Target, a phosphotransferase from Vulcanisaeta: MSTRIAGLVADLLMRTCNAISVERQQFMSGSRYMVRFSGDSNVEVHLVDKDEKLFAEFWINTYATPIMIIEYMRSNTEPYNICREICILIRIMNESILGRKKQANIKANQVNSLIPSS

Starting minibinder, 63 residues: MDKYVELEDGAVIERYKNEDGSYNVFLYIVDKNGELTQLFNMTFSDMTMDEITEMLIFFEDQL

Computed backbone of the complex, before any changes:
Amino acid sequence: MSTRIAGLVADLLMRTCNAISVERQQFMSGSRYMVRFSGDSNVEVHLVDKDEKLFAEFWINTYATPIMIIEYMRSNTEPYNICREICILIRIMNESILGRKKQANIKANQVNSLIPSS
Amino acid sequence: MDKYVELEDGAVIERYKNEDGSYNVFLYIVDKNGELTQLFNMTFSDMTMDEITEMLIFFEDQL
């Protein structure tokens, strides 16, 4: 019995990233875990296990196709790291819709000035 | 549009526009040996290259 990385990442997203639901579809060639998140963009992440590759598709309710697809390299299939990366991307996507122009004016080298006050 | 974007920490974003209007983008991180390692391959639709690049700059900063 082979372990499916997609399912492990979906479980981690529910536990650590405040995902609100997971739906699973099983196919002959693999599986798809559809993970919903709350937020202004209503982002849905589909974790796709196909041909021993892992893909993360990022969907927004208003689009007919995913806006972003990540193909994970075999060396980068550690589920905790994938979960952390997806969490970061979801936060950025939610923030970019609300504050795109403000974020465009803040360079990456200004990151220390973004440390929240205690 | 430049194919490569170098970040201040030495990370690199490599950008391509596909014939179907989508984009392929690669993010490379500097490892402990000072060499670039590809983290993943991304495909984008319905985003401008500027939006994609800004998102990846913020993403790399958060890693």

The site combines a strand edge with the face of a helix. The binder's fourth strand pairs with the target, backbone to backbone, at target Ile67, Ile69 and Glu71. The binder's helix lies against target Ile88, Leu89 and Ile92, with the charged Arg84, Glu85 and Arg100 around them.

All structures and outcomes here are computed, and none has been confirmed by experiment. Each step mutates the reference, meaning the best binder so far.

## Step 1: positions 51 and 59

Do glutamate 51 to asparagine and phenylalanine 59 to lysine together affect predicted binding?

Prediction: They seem to; binding weakens sharply, and the variant cannot be placed reliably. In the reference helix, Glu51 forms a salt bridge with target Arg100, and Phe59 rests against target Glu85, Ile88 and Leu89. Losing the bridge or putting a charge among nonpolar side chains could each be responsible.

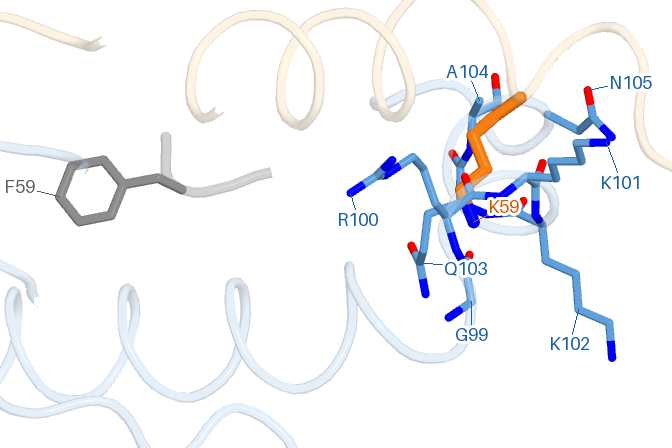
Phenylalanine 59 (gray) to lysine (orange), overlaid on the reference pose, with target residues Gly99 to Asn105 in blue. The close-ups each come from a single predicted structure, whose polar contacts are dashed; some don't hold up in repeat predictions, and the text doesn't count them.

## Step 2: positions 55 and 62

True or false: with methionine 55 to glutamine and glutamine 62 to arginine, is modelled binding less tight?

Prediction: True, far less tight, and no dependable pose emerges. On the binder's helix, Met55 normally nestles among target Met68, Leu89 and Ile92, while Gln62 meets target Arg84 and Ile88. A polar amide probably suits methionine's oily surroundings poorly, though the arginine may also contribute.

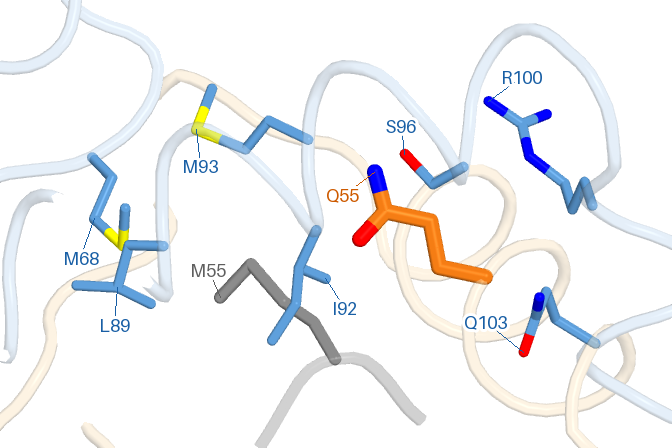
Methionine 55 to glutamine, overlaid on the reference pose, with target Met68, Leu89 and Ile92.

## Step 3: position 59

Suppose you might order the phenylalanine 59 to tyrosine variant. Is it expected to bind better or worse than the reference?

Prediction: Much worse, with its placement left uncertain. Tyrosine adds only a hydroxyl to the ring lying against target Glu85, Ile88 and Leu89, which suggests a snug site with little tolerance for polar groups.

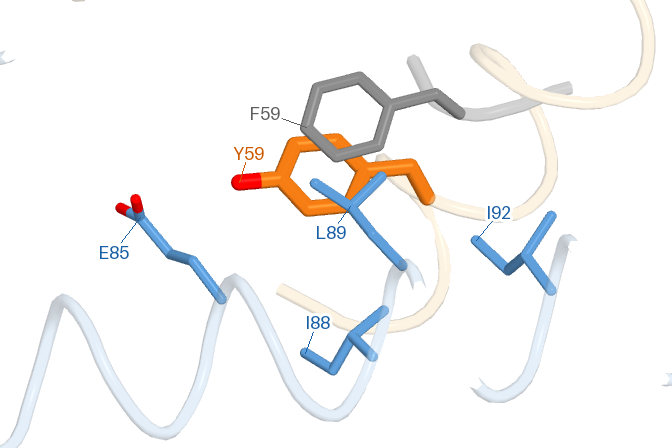
Phenylalanine 59 to tyrosine, with target Glu85, Ile88 and Leu89.

## Step 4: position 44

True or false: does phenylalanine 44 to valine change computed binding very little?

Prediction: True, and the reference stays. Both side chains reach from the binder's fourth strand to target Met68. Valine is nonpolar and well suited to strands, so the ring appears dispensable.

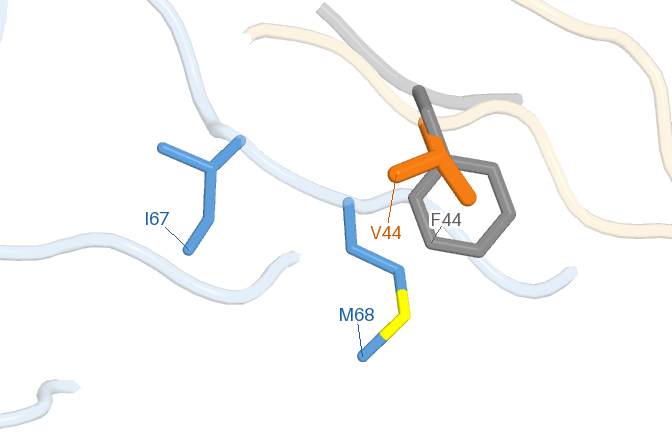
Phenylalanine 44 to valine, with target Ile67 and Met68.

## Step 5: position 46

Does aspartate 46 to tyrosine affect predicted binding?

Prediction: It seems to; binding improves greatly, and this variant becomes the reference. Asp46, in the loop after the binder's fourth strand, touches only target Tyr63. Tyrosine keeps that contact, extends over target Thr65 and Ile67, and hydrogen-bonds to Thr65, including its backbone. A broad ring with a polar tip seems to suit this partly polar patch. Elsewhere, binder Phe40 gains contact with target Glu85, and binder Met55 loses target Leu89.

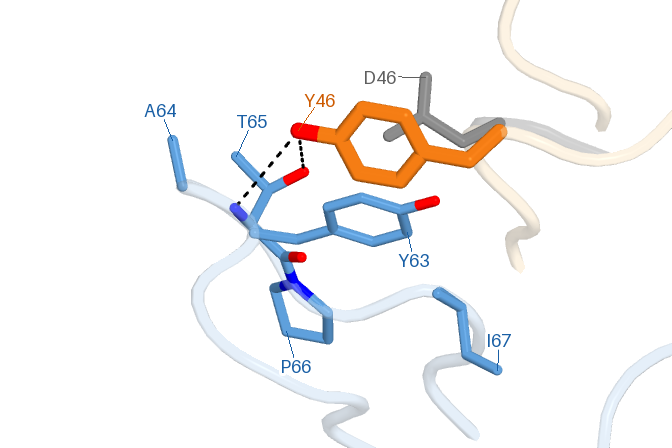
Aspartate 46 to tyrosine, with target Tyr63, Thr65 and Ile67.

## Step 6: positions 40 and 62

True or false: with phenylalanine 40 to tyrosine and glutamine 62 to tryptophan, is modelled binding less tight?

Prediction: False; it is tighter, and both mutations carry forward. On the fourth strand, Phe40 touches target Ile70, Tyr72 and Glu85, whereas Tyr40 concentrates on Glu85 and adds a hydrogen bond to it. Trp62 keeps glutamine's contacts and also reaches target Arg91 and Ile92. The binder shifts, and its Asn41 gains a hydrogen bond to target Glu71. Either mutation could supply the improvement.

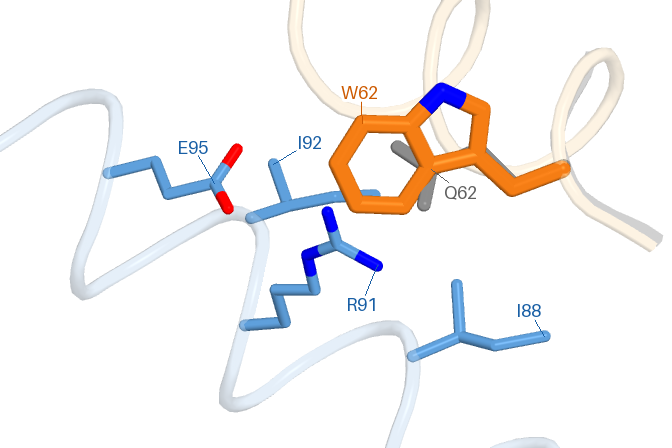
Glutamine 62 to tryptophan, with target Ile88, Arg91 and Ile92.

## Step 7: position 45

If you order serine 45 to methionine, should you expect better or worse binding?

Prediction: Worse; binding drops steeply. Methionine preserves serine's backbone pairing with target Ile67 and adds side-chain contact there, but the binder moves. Despite new contacts with target Tyr72, Met73 and Asn76, binder Tyr46 no longer rests on target Thr65, Phe59 leaves target Ile88, and Trp62 loses its bond to target Arg84. The added bulk may displace more valuable interactions.

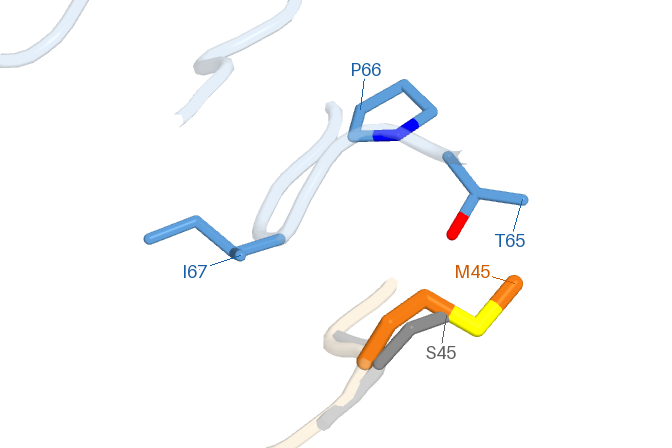
Serine 45 to methionine, with target Thr65, Pro66 and Ile67.

## Step 8: positions 15 and 62

True or false: do arginine 15 to methionine and tryptophan 62 to glutamine change computed binding very little?

Prediction: False; binding improves, and both enter the reference. Position 15, on the binder's second strand, has no lasting target contact before or after. Restoring Gln62 gives up target Arg91 and Ile92 while keeping Arg84 and Ile88. These contacts do not explain the gain, though tryptophan is evidently not required.

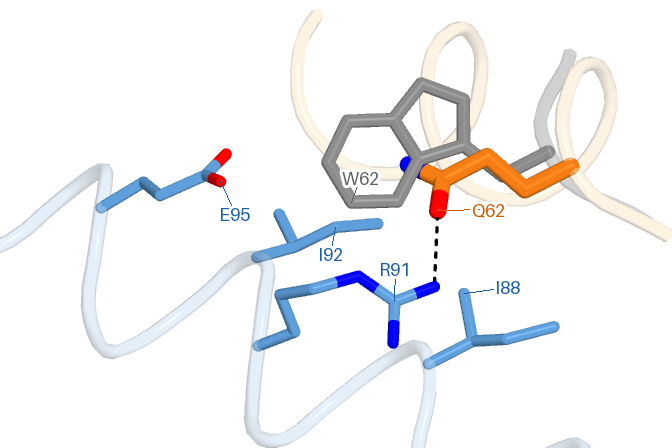
Tryptophan 62 to glutamine, with target Ile88, Arg91 and Ile92.

## Step 9: positions 42 and 45

Do methionine 42 to arginine and serine 45 to proline affect predicted binding?

Prediction: They seem to; binding weakens greatly, leaving no trustworthy pose. In the reference, Met42 lies against target Ile70 and Ser45 pairs with target Ile67. Arginine brings charge to a nonpolar contact, and proline lacks the backbone hydrogen used in strand pairing. Either could disrupt the fourth strand's fit.

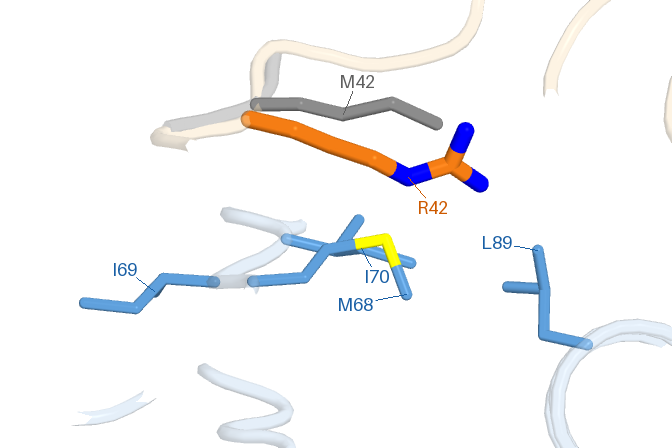
Methionine 42 to arginine, overlaid on the reference pose, with target Met68, Ile70 and Leu89.

## Step 10: position 46

True or false: is the tyrosine 46 to threonine variant modelled to bind less tightly?

Prediction: True, it binds less tightly. Threonine retains only target Tyr63, giving up Ile67 and both the packing and hydrogen bonding at Thr65, and the pose shifts. Like aspartate, it is probably too short to span this patch.

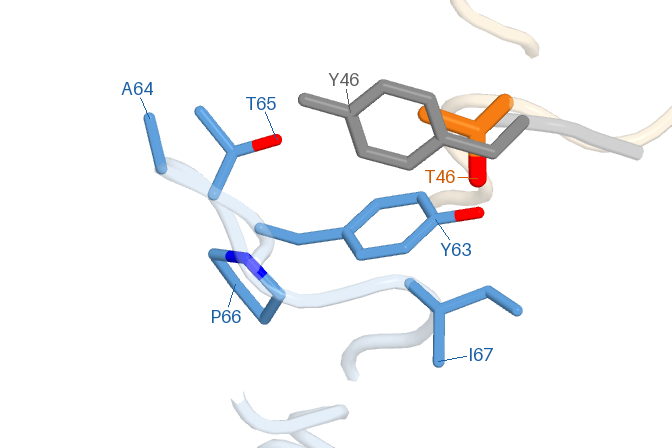
Tyrosine 46 to threonine, with target Tyr63, Thr65 and Ile67.

## Step 11: positions 58 and 59

You are considering ordering phenylalanine 58 to leucine with phenylalanine 59 to arginine. Is expected binding better or worse?

Prediction: Worse, by a wide margin. Leu58 still touches target Ile92. Arg59 forms a salt bridge with target Glu85 and keeps Leu89 but loses Ile88. Neither the bridge nor new contacts elsewhere with target Ile67, Ile70 and Lys101 compensate. Losing the nonpolar ring at 59 is a plausible cause, although Leu58 is not tested alone.

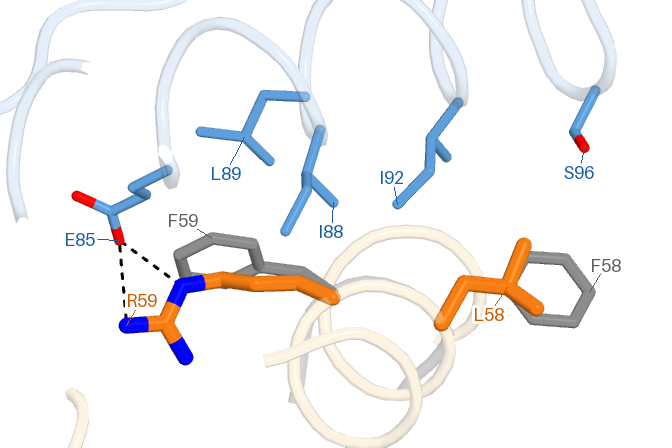
Phenylalanine 58 to leucine and phenylalanine 59 to arginine, with target Glu85, Ile88, Leu89 and Ile92.

## Step 12: positions 51 and 63

True or false: do glutamate 51 to tryptophan and leucine 63 to tyrosine change computed binding very little?

Prediction: False; binding deteriorates severely. Trp51 trades the bridge to target Arg100 for contact with Met93 and Ser96, hydrogen-bonding to the latter. The binder's terminal Leu63 only grazes the target helix, whereas Tyr63 hydrogen-bonds to target Glu85. The binder shifts, and its Tyr46 loses packing against target Thr65. The lost bridge or the displacement may outweigh the new bonds.

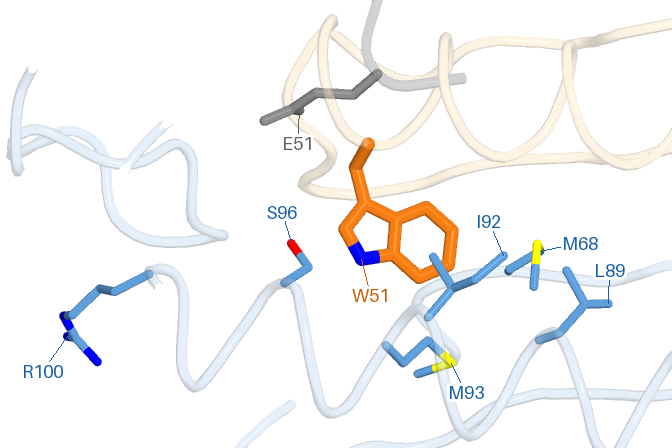
Glutamate 51 to tryptophan, with target Met93, Ser96 and Arg100.

## Step 13: positions 40 and 63

Do tyrosine 40 to aspartate and leucine 63 to valine affect predicted binding?

Prediction: They seem to; binding is much weaker, with no clear bound arrangement. Tyr40 hydrogen-bonds to target Glu85 in the reference, so aspartate would bring two negative charges close together. That seems the likelier cause, given how lightly Leu63 meets the target, but the effects are not separated.

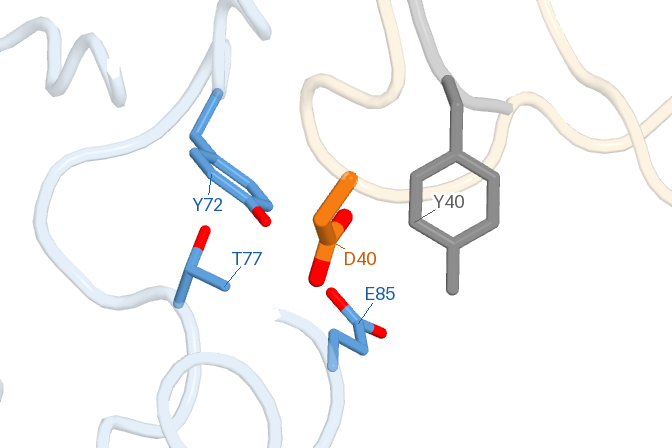
Tyrosine 40 to aspartate, overlaid on the reference pose, with target Tyr72, Thr77 and Glu85.

## Step 14: position 44

True or false: is the phenylalanine 44 to aspartate variant modelled to bind less tightly?

Prediction: True, far less tightly, and its position on the target is unresolved. Phenylalanine and valine both offer target Met68 a nonpolar surface. Aspartate is charged and a poor strand former, so chemical character probably matters more here than size.

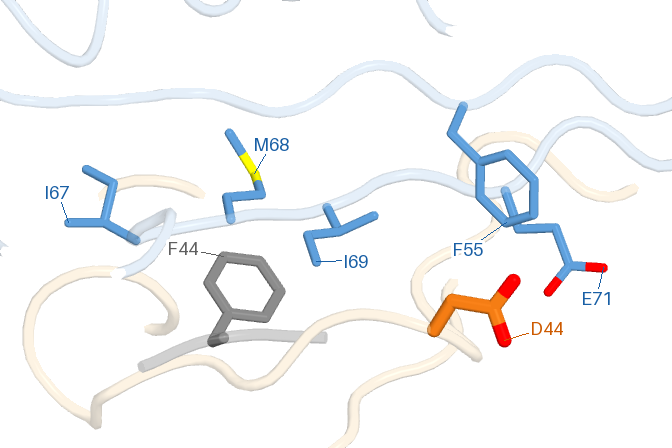
Phenylalanine 44 to aspartate, overlaid on the reference pose, with target Ile67, Met68 and Ile69.

## Step 15: positions 44 and 51

Before ordering phenylalanine 44 to leucine with glutamate 51 to tryptophan, should you expect better or worse binding?

Prediction: Much worse, with no reliable pose. The reference residues contact target Met68 and Arg100, respectively. Because valine is tolerated at 44 and Trp51 also appears in the poor variant of step 12, suspicion falls on the lost salt bridge, although neither step isolates it.

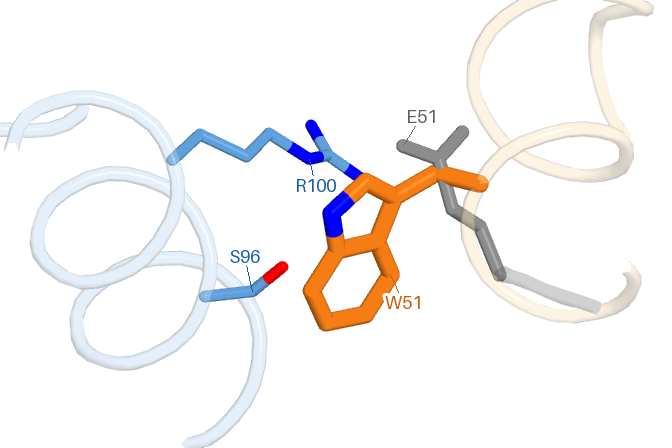
Glutamate 51 to tryptophan, overlaid on the reference pose, with target Ser96 and Arg100.

## Step 16: positions 41 and 59

True or false: do asparagine 41 to arginine and phenylalanine 59 to histidine change computed binding very little?

Prediction: False; binding deteriorates sharply. Arg41 preserves the backbone pairing with target Glu71. His59 keeps target Ile88 and Leu89 but loses Glu85. A penalty for its more polar ring would agree with the other variants at 59, though Arg41 may share responsibility.

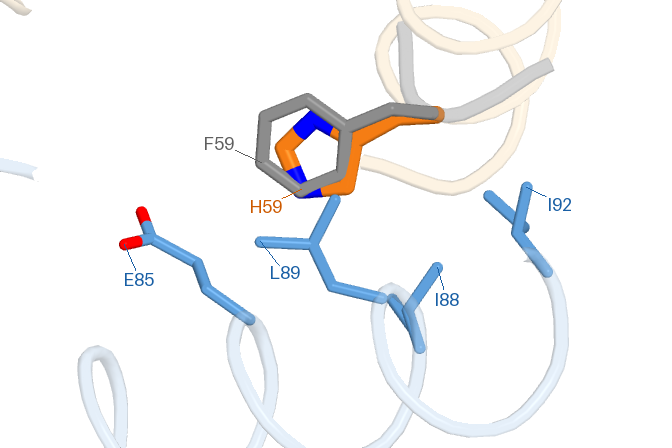
Phenylalanine 59 to histidine, with target Glu85, Ile88 and Leu89.

## Step 17: position 62

Does glutamine 62 to leucine affect predicted binding?

Prediction: It seems to; binding weakens. At the end of the binder's helix, leucine keeps the backbone hydrogen bond to target Arg84 and the contact with Ile88, and even adds Ile92. The contacts leave this decline unexplained.

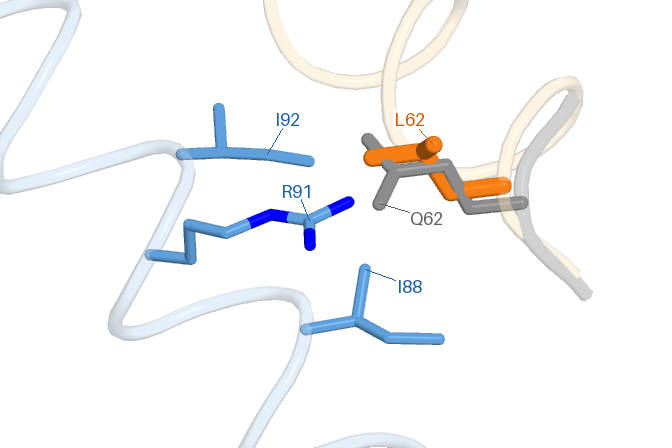
Glutamine 62 to leucine, with target Ile88, Arg91 and Ile92.

## Step 18: position 45

True or false: is the serine 45 to phenylalanine variant modelled to bind less tightly?

Prediction: True, it binds less tightly. Backbone pairing survives and the ring adds contact with target Ile67 and Ile69, but binder Met55 loses target Ile92. As with methionine, bulk at 45 seems to cost packing elsewhere.

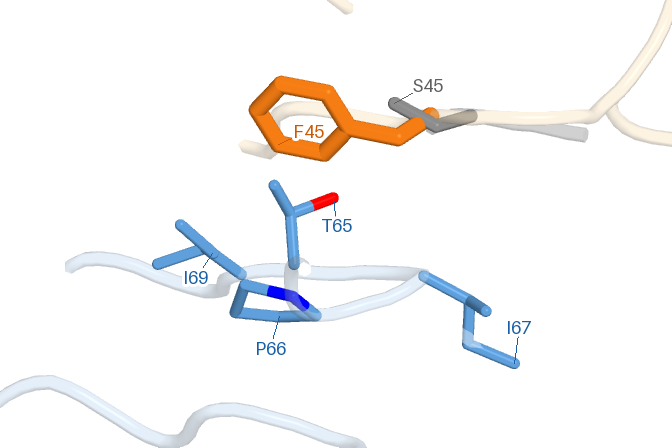
Serine 45 to phenylalanine, with target Ile67 and Ile69.

## What the target wants

The best design is the reference from step 8: MDKYVELEDGAVIEMYKNEDGSYNVFLYIVDKNGELTQLYNMTFSYMTMDEITEMLIFFEDQL

It carries arginine 15 to methionine, phenylalanine 40 to tyrosine and aspartate 46 to tyrosine, and is predicted to bind far better than the start, with a confidently modelled interface.

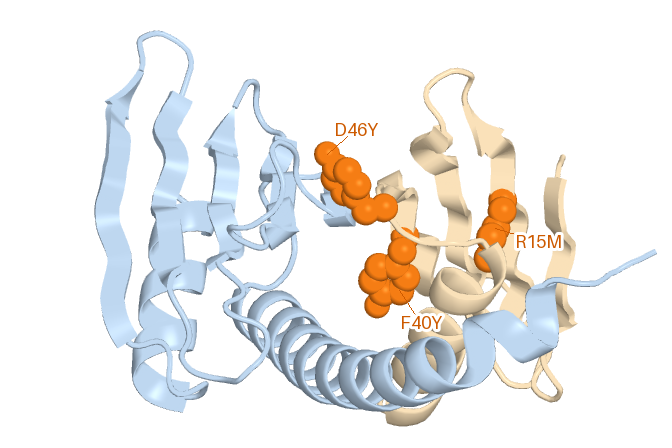
The whole complex, with the target pale blue, the binder pale orange, and binder Met15, Tyr40 and Tyr46 as orange spheres.

Along the strand, the predictions favor backbone pairing through binder positions 41, 43 and 45, with a small serine at 45 and nonpolar side chains at 42 and 44 facing target Ile70 and Met68. Tyrosine at 46, spanning target Tyr63, Thr65 and Ile67, gives the only gain traced to a single mutation. Tyrosine at 40 offers target Glu85 a hydrogen bond, though its benefit, like that of Met15, is never isolated.

Along the helix, they favor nonpolar Met55, Phe58 and especially Phe59 against the target's Ile88, Leu89 and Ile92 patch, flanked by Gln62 and by Glu51, which pairs with target Arg100. They disfavor polar groups at 59, aspartate at 44, bulk at 45, short side chains at 46 and leucine at 62. Paired mutations also cast doubt on aspartate at 40, arginine at 42, proline at 45, glutamine at 55 and replacing Glu51.